Client: How does a binder grip a largely helical surface where leucines and alanines, which favour burial, lie among charged side chains that need water or polar partners? My target is an XRE family transcriptional regulator from Hyphomicrobiales, and my binder is a nanobody.

Target sequence: MLTTGNQLRAARGLVAMAQEALAAAAGVHVNTIRKMEAHAAGVITSPAHIVLKVQLALEAAGVEFLNHGRPGVRLQGGQSRHEGGESHDQA

Starting nanobody: EVQLVESGGGLVQPGRSLTLSCAASGFTVSDYHTGWYRQAPGKQRELVAAIRSGYTVYADSVKGRFTISRDNAKNSIYLQMNSLRPEDTALYYCARWSSSGYGGLTVWGQGTQVTVSS

Backbone model:
């Protein structure tokens, strides 16, 4: 699950999302993303429902969050959809 | 096979209500985070609402106006949309998340169009 500010920043990096883009995708204000990332190696103190919204947005973009005791992130294997393959916006 | 079929979209005036439905097959809705995304032309997908095990989340822009619910007996998810605004105009997708990691894929339906226009 998403627990630390650095885990969030790394997840955004994996899917090449700016803070503003993630905020839009998660349905939160961009300042929410900034506050969450400001925790750095520390635990995010935002309400659980806020953290879940951001986590669900990143999972939809192809991120997998690794276990709570060892914060990590990776790209989901075998995703049917991810940011790099989304070209239909032109059609 | 896993499928999600959305329905209930349409053209409505601002301030009116719509209910979207999503029939799920090939999995049990209560075992996953499930919910709704929307995408307006030229914009990114955004989370609208999600539900799991009686726990719900809402995008800030819809909180207090939209309500997600689940009917486990019908294996279905609903979105009650009240006080609709032009900025709610979008293609609405029902979705299943995999929050457990391995083997799970995010699955999307074909979407149902909601247009809010005076």
């Amino acid at each position: 699950m998403l627990t630390t500010g650095n885990q969030l920043r790394a997840a955004r990096g994996l899917v090449a999302m700016a803070q503003e883009a993630l905020a839009a995708a998660a349905g939160v204000h961009v300042n929410t993303i900034r506050k969450m990332e400001a925790h750095a190696a520390g635990v995010i103190t935002s309400p659980a429902h806020i953290v879940l919204k951001v986590q669900l947005a990143l999972e939809a973009a192809g991120v997998e969050f690794l276990n709570h005791g060892r914060p990590g992130v990776r790209l989901q294997g075998g995703q049917s959809r991810h940011e790099g393959g989304e070209s239909h916006d032109q059609a | 096979e896993v499928q999600l079929v959305e329905s209930g979209g349409g053209l409505v005036q601002p301030g009116r209500s719509l209910t979207l439905s999503c029939a799920a097959s090939g999995f049990t809705v209560s075992d996953y985070h499930t919910g709704w995304y929307r995408q307006a032309p030229g914009k990114q997908r955004e989370l609208v609402a999600a539900i799991r095990s009686g726990y719900t989340v809402y995008a800030d822009s819809v909180k207090g106006r939209f309500t997600i619910s689940r009917d486990n007996a019908k294996n279905s998810i609903y979105l009650q949309m009240n006080s609709l605004r032009p900025e709610d105009t979008a293609l609405y997708y029902c979705a299943r998340w995999s929050s457990s990691g391995y083997g799970g894929l995010t699955v999307w339906g074909q979407g149902t169009q909601v247009t809010v226009s005076s």

Consultant: It has to suit both chemistries at once. All the structures and binding effects here are computed estimates, untested by experiment. Numbering is sequential along each chain and follows no antibody scheme.

Client: My colleague thinks methionine in place of Thr106, in the binder's CDR3 loop, weakens binding. Is that true?

Consultant: Yes, predicted binding is poorer. Neither the start nor this variant has a reliable pose on the target, so contacts cannot explain it.

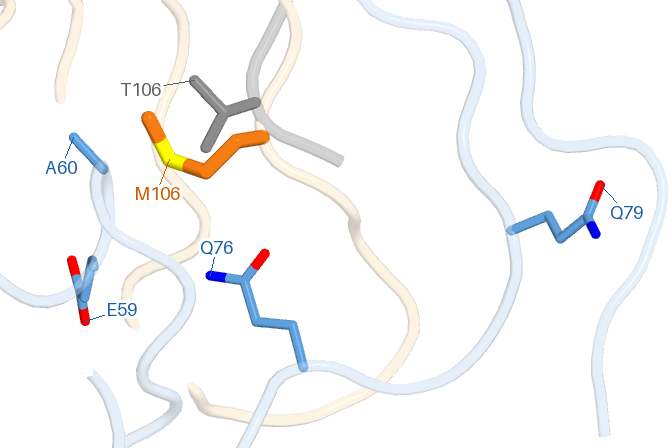
Methionine in place of Thr106, with the old side chain gray, the new one orange, and target Glu59, Ala60, Gln76 and Gln79 blue. Dashes in these pictures mark polar contacts in a single prediction; the text counts only contacts that most of the models share.

Client: How do isoleucines in place of Val57 in CDR2 and Gly104 in CDR3 affect the bound state?

Consultant: The modelled bound state is destabilised. Both add hydrophobic bulk, but the pose remains uncertain and their effects cannot be separated.

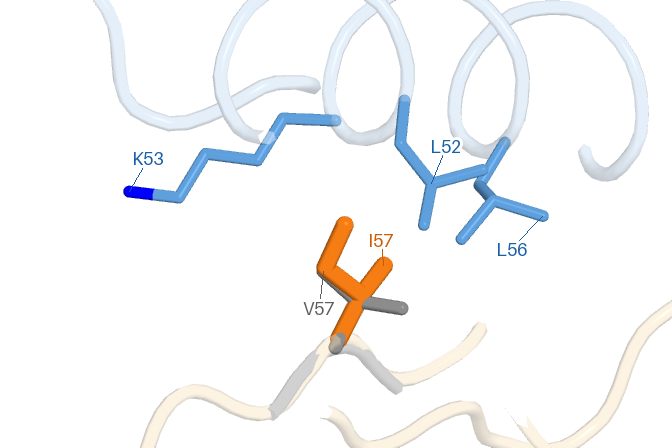
Isoleucine in place of Val57 near target Leu52, Lys53 and Leu56, with the old binder laid onto the new pose.

Client: Is glutamate in place of Tyr58, in CDR2, enhancing, neutral or detrimental?

Consultant: Detrimental, by prediction. An aromatic ring gives way to a negative charge, with no dependable geometry to interpret.

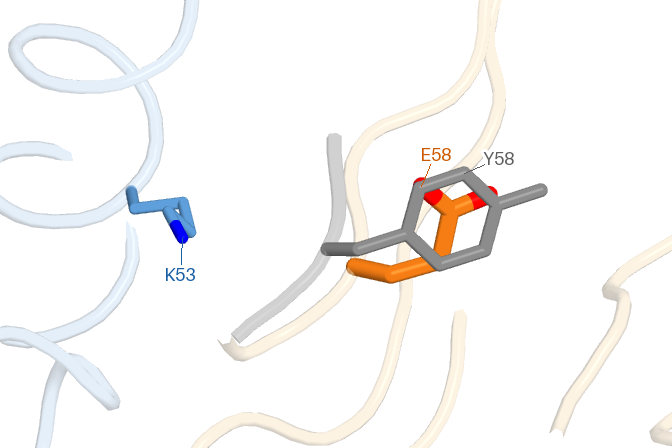
Glutamate in place of Tyr58, with target Lys53.

Client: What does arginine in place of Tyr58 do to affinity?

Consultant: It lowers predicted affinity. Neither charge at this position settles the starting binder into a pose.

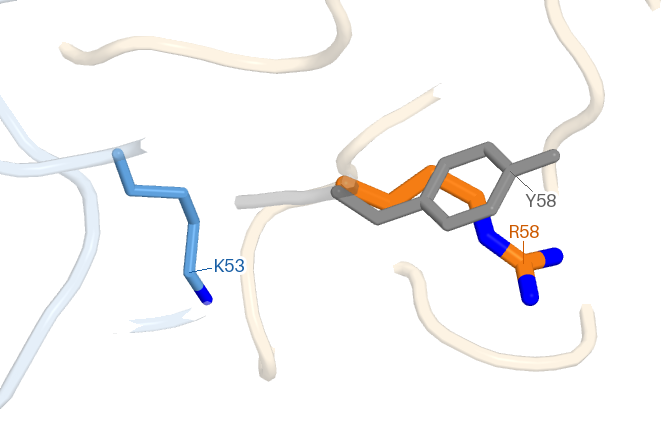
Arginine in place of Tyr58, with target Lys53.

Client: Does aspartate in place of Ser98, with leucine in place of Gly104, bind more poorly, as my colleague suspects?

Consultant: Yes, according to the predictions. CDR3 gains a charge and loses a flexible glycine, but its placement stays unresolved.

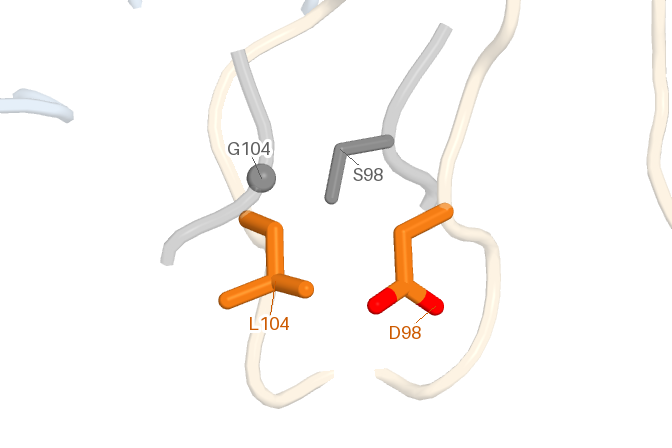
Aspartate in place of Ser98 and leucine in place of Gly104.

Client: How would you characterise tyrosine in place of His33, in CDR1, with glutamate in place of Tyr102, in CDR3?

Consultant: The pair destabilises the computed complex. With no trustworthy pose, I cannot trace that to either replacement.

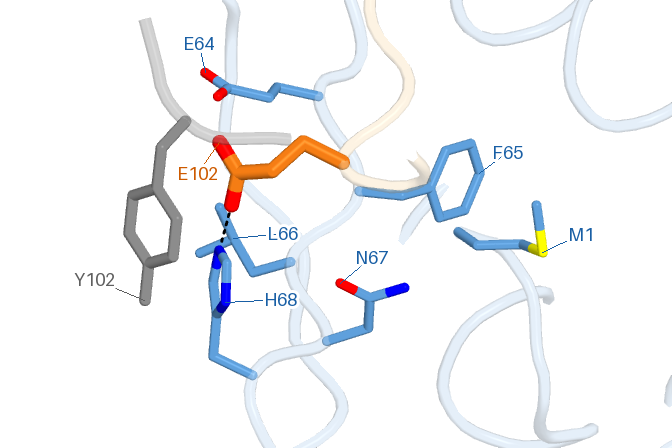
Glutamate in place of Tyr102 near target Glu64, Phe65 and Leu66, with the old binder laid onto the new pose.

Client: How would you classify tyrosines in place of both His33 and CDR2's Ala59?

Consultant: As detrimental to predicted affinity, again without a settled pose. Both variants carrying Tyr33 fare worse, but neither isolates it.

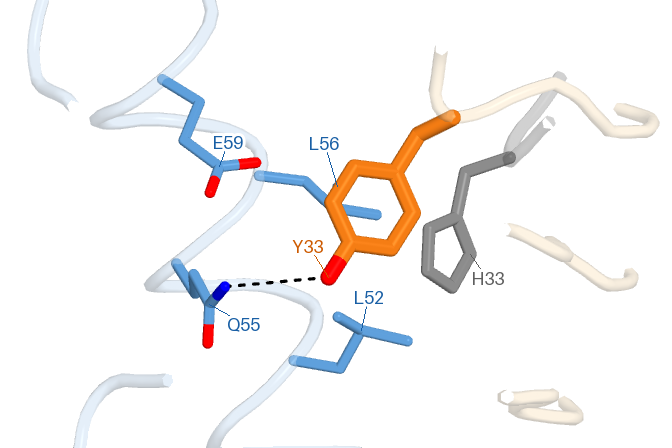
Tyrosine in place of His33, with target Leu52, Gln55, Leu56 and Glu59.

Client: What does isoleucine in place of Gly104 do alone?

Consultant: It lowers computed affinity, so it is unfavourable even without Ile57. The loop may need glycine's flexibility, though no reliable contacts support that inference.

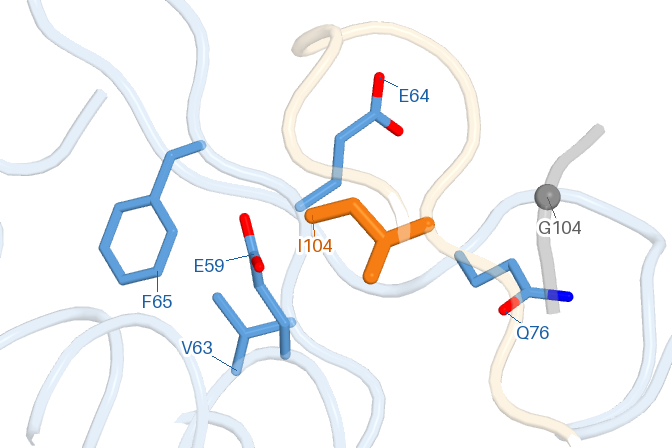
Isoleucine in place of Gly104 near target Glu59, Glu64 and Gln76, with the old binder laid onto the new pose.

Client: My colleague expects poorer binding from glycine in place of Ser98. Your opinion?

Consultant: The prediction agrees. Removing this small polar side chain leaves the pose undetermined, and the start remains the running best.

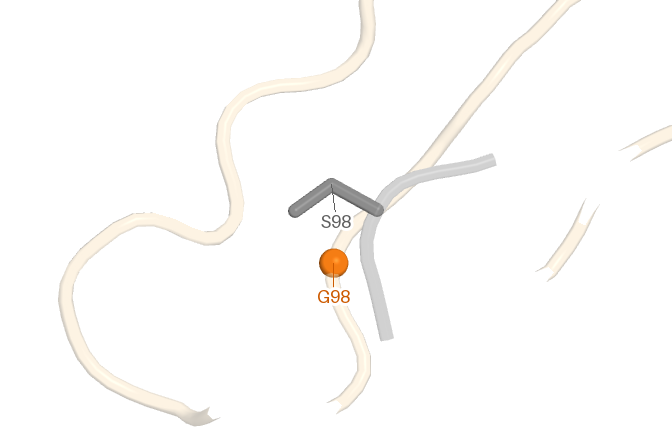
Glycine in place of Ser98.

Client: What happens to the bound state with glycine in place of Trp97, in CDR3?

Consultant: It is greatly stabilised in the model, and this becomes the running best. A credible pose appears, in which Gly97 only grazes target Glu59. Since glycine offers so little contact, I infer that the bulky indole obstructs docking, or that the freer backbone lets CDR3 fit.

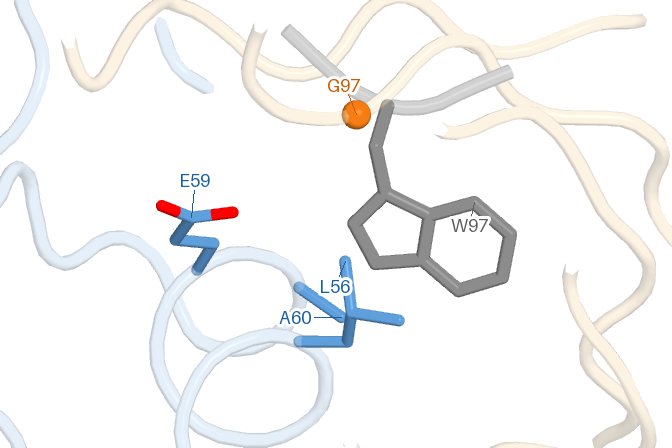
Glycine in place of Trp97, with target Leu56, Glu59 and Ala60.

Client: With Gly97 kept, is glutamate in place of Tyr58 enhancing, neutral or detrimental?

Consultant: Enhancing, by prediction, and it joins the running best. The pose shifts, while either residue hydrogen-bonds through its backbone to target Lys53. Negative charge may suit the lysine's surroundings, although Glu58 makes no salt bridge. The same replacement hurts the starting design, so any such benefit seems to depend on the binder already being seated.

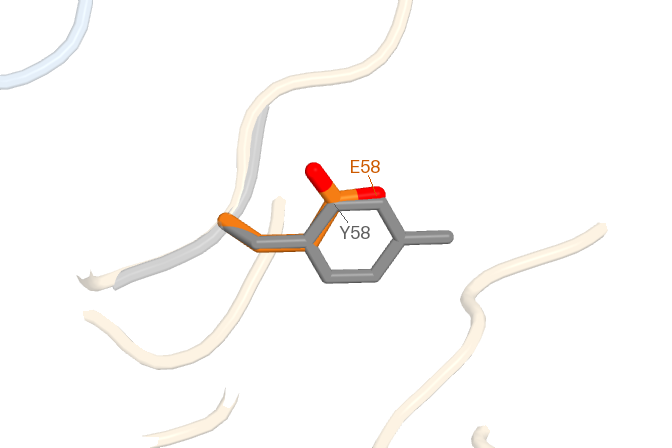
Glutamate in place of Tyr58.

Client: What does arginine in place of Ser98 do to affinity?

Consultant: It lowers predicted affinity sharply. Serine's hydrogen bond to target Glu59 gives way to a salt bridge with target Glu64, and the pose moves. Binder Tyr55 and Thr106 lose hydrogen bonds to the target backbone at His49 and Glu59, and binder Leu105 leaves target Gln76. New contacts, from binder Tyr37 to target Leu56 and from binder Gly104 and Leu105 to Glu59, apparently fail to compensate.

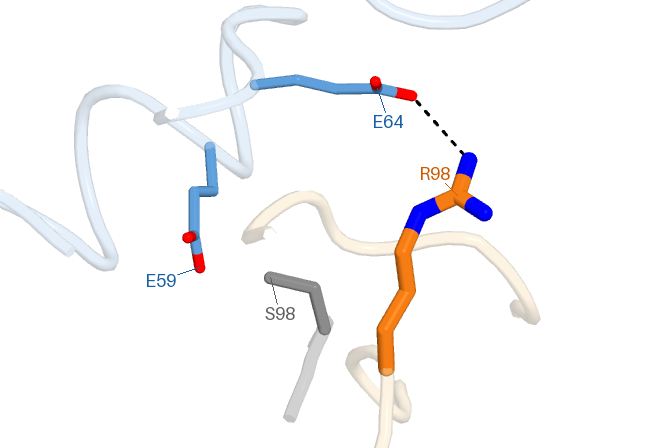
Arginine in place of Ser98, with target Glu59 and Glu64.

Client: Is my colleague correct that arginine in place of Ser100 binds more poorly than the running best?

Consultant: No, predicted binding is comparable. Neither residue at this CDR3 position makes lasting contact with the target, which probably explains the indifference. Serine stays.

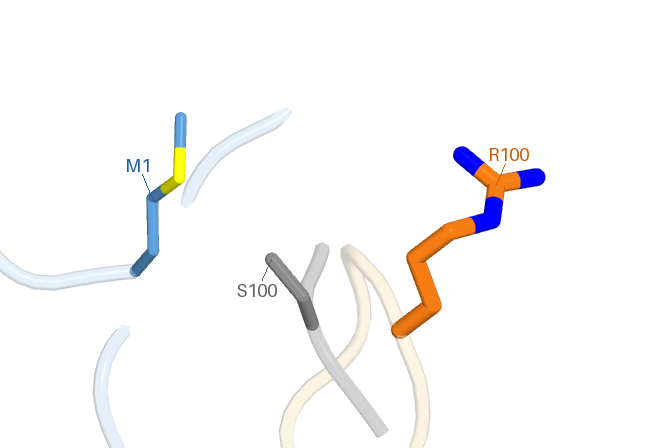
Arginine in place of Ser100, with target Met1.

Client: How do proline in place of Ser98 and glutamine in place of Leu105, both in CDR3, affect the bound state?

Consultant: They stabilise the modelled complex, and both enter the running best. Pro98 rests against target Glu59, where serine makes a hydrogen bond. Leu105 lies against target Gln76 and Gly77, whereas Gln105 keeps the Gly77 contact and hydrogen-bonds to its backbone. Proline may stiffen CDR3, and an amide suits exposed loop backbone, but neither can take sole credit.

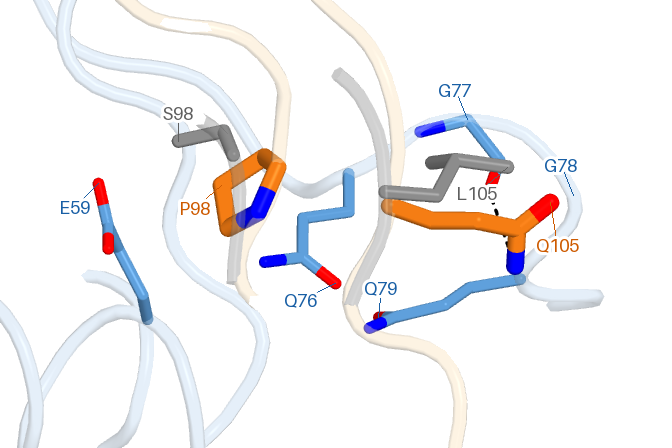
Proline in place of Ser98 and glutamine in place of Leu105, with target Glu59, Gln76 and Gly77.

Client: How would you classify asparagine in place of Pro98?

Consultant: Neutral for predicted affinity, so proline stays. Asn98 keeps the packing against target Glu59 and adds a hydrogen bond to it. As the pose shifts, the backbones of binder Gly101 and Gly104 bond to target Gln55 and Gln76, but binder His33 and Leu47 come away from target Leu56. Polar gains and packing losses plausibly cancel.

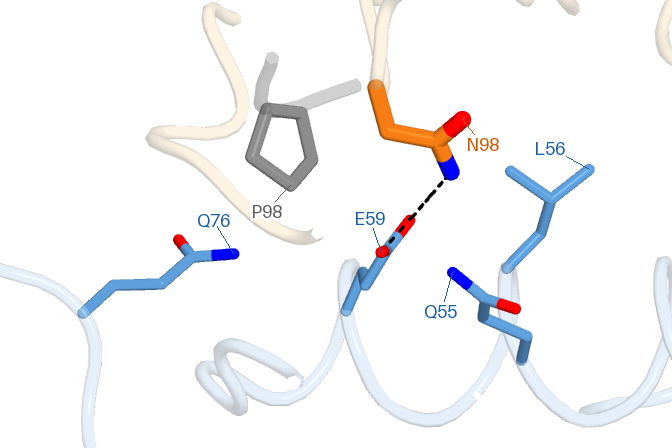
Asparagine in place of Pro98, with target Gln55, Leu56, Glu59 and Gln76.

Client: What does aspartate in place of Tyr55, in CDR2, do to affinity?

Consultant: Nothing meaningful; computed affinity holds steady. Tyrosine lies against target His49 and Leu52 and hydrogen-bonds to the His49 backbone, while aspartate has no persistent contact. The contacts do not explain why that loss is tolerated. Tyrosine is retained.

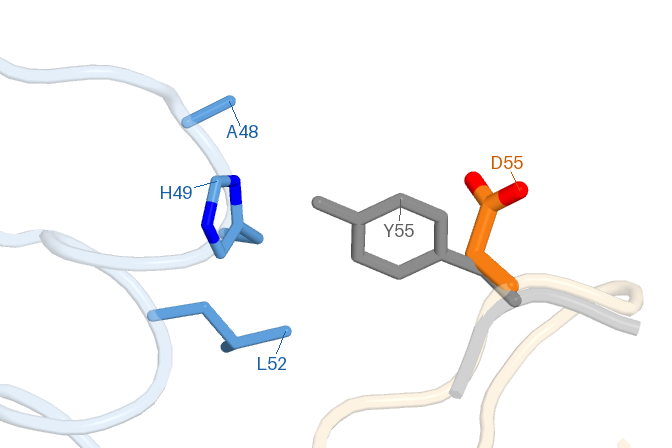
Aspartate in place of Tyr55, with target Ala48, His49 and Leu52.

Client: Does valine in place of Ala59 weaken binding, as my colleague believes?

Consultant: Yes, in the model, so alanine stays. It merely brushes target Gly27 and Lys53, while valine presses against Gly27. Neighbouring binder Asp60 loses its packing and backbone hydrogen bond with Gly27, and binder Gln105 loses its bond to target Gly77. The branched side chain may crowd out better interactions.

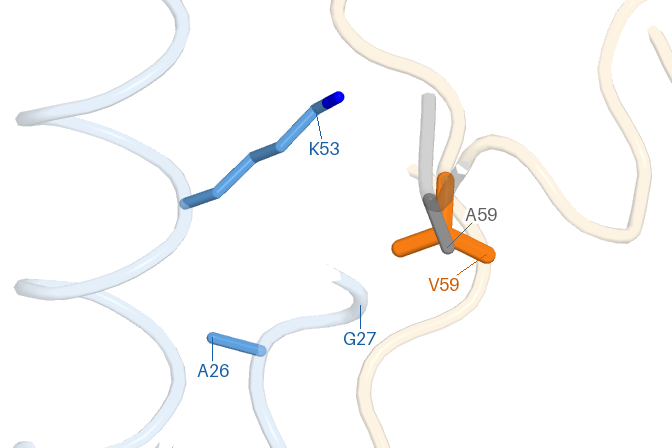
Valine in place of Ala59, with target Ala26, Gly27 and Lys53.

Client: How would you characterise the impact of aspartate in place of Gly101, in CDR3?

Consultant: The predicted stability of the complex is essentially unaltered. Glycine skims target Phe65 and Leu66, while aspartate bonds through its backbone to target His68. That bond does not use the carboxylate, which may be why the charge adds little. Glycine is kept.

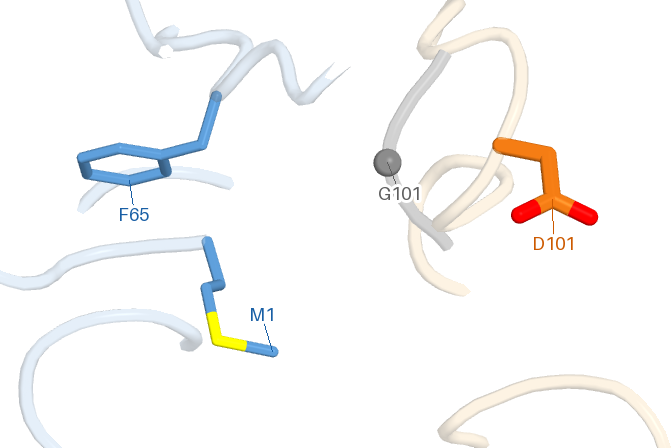
Aspartate in place of Gly101, with target Met1 and Phe65.

Client: Is serine in place of Tyr102, with tyrosine in place of Thr106, enhancing, neutral or detrimental?

Consultant: Strongly detrimental, by prediction. Ser102 gains a backbone hydrogen bond to target Glu64, which Tyr102 hardly reaches. Tyr106 lies against target Glu59 and Ala60 and keeps its backbone bond to target Gln76, but threonine's side-chain bonds to Gln76 and the Glu59 backbone vanish. Losing that compact hydroxyl is a plausible cause, though the paired replacements prevent a firm attribution.

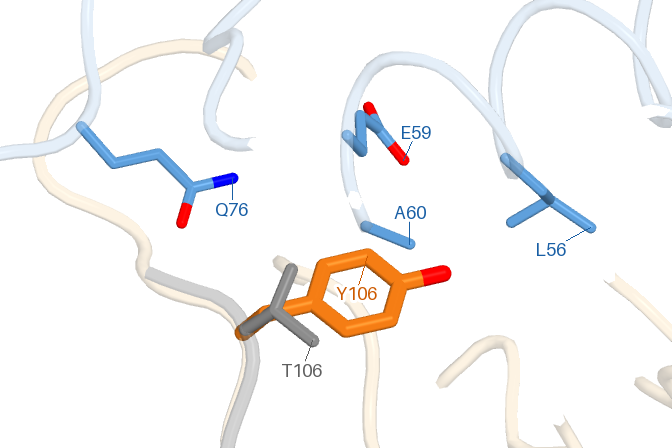
Tyrosine in place of Thr106, with target Leu56, Glu59, Ala60 and Gln76.

Client: Which design comes out best overall?

Consultant: The one with glutamate in place of Tyr58, glycine in place of Trp97, proline in place of Ser98 and glutamine in place of Leu105. It is predicted to bind far better than the start, with a confidently modelled interface.

Its sequence: EVQLVESGGGLVQPGRSLTLSCAASGFTVSDYHTGWYRQAPGKQRELVAAIRSGYTVEADSVKGRFTISRDNAKNSIYLQMNSLRPEDTALYYCARGPSSGYGGQTVWGQGTQVTVSS

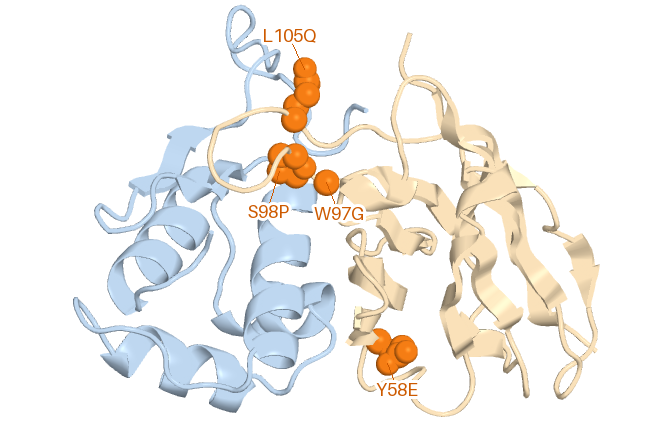
The whole final complex, with the target pale blue, the binder pale orange and side chains that differ from the start as orange spheres.

Client: So what does this target want from a binder?

Consultant: The predictions favour packing over its helices, with the nanobody framework doing much of the work. Binder His33, Val57 and framework Leu47 cover the patch around target Leu52 and Leu56, while framework Tyr37 and Trp108 meet target Ala60. Framework Gln44 and Leu47 hydrogen-bond to the target backbone at Ala21 and Ala25. Near target Lys53, acidic residues are favoured: binder Asp60 supplies the salt bridge, and Glu58 bonds through its backbone.

In CDR3, they favour glycine at position 97, where removing tryptophan brings the one large gain. Proline or asparagine serves at 98 alongside Gln105, whose amide reaches the target backbone at Gly77. Thr106 offers a small hydroxyl-bearing side chain that links target Glu59 and Gln76. Binder positions 55, 100 and 101 tolerate the charged replacements tried, without benefit.

They disfavour tryptophan at binder position 97, arginine at 98, added bulk at 59, and Ser102 combined with Tyr106. On this surface, a new salt bridge or packing contact is expected to be a poor trade when it displaces hydrogen bonds to the target's backbone.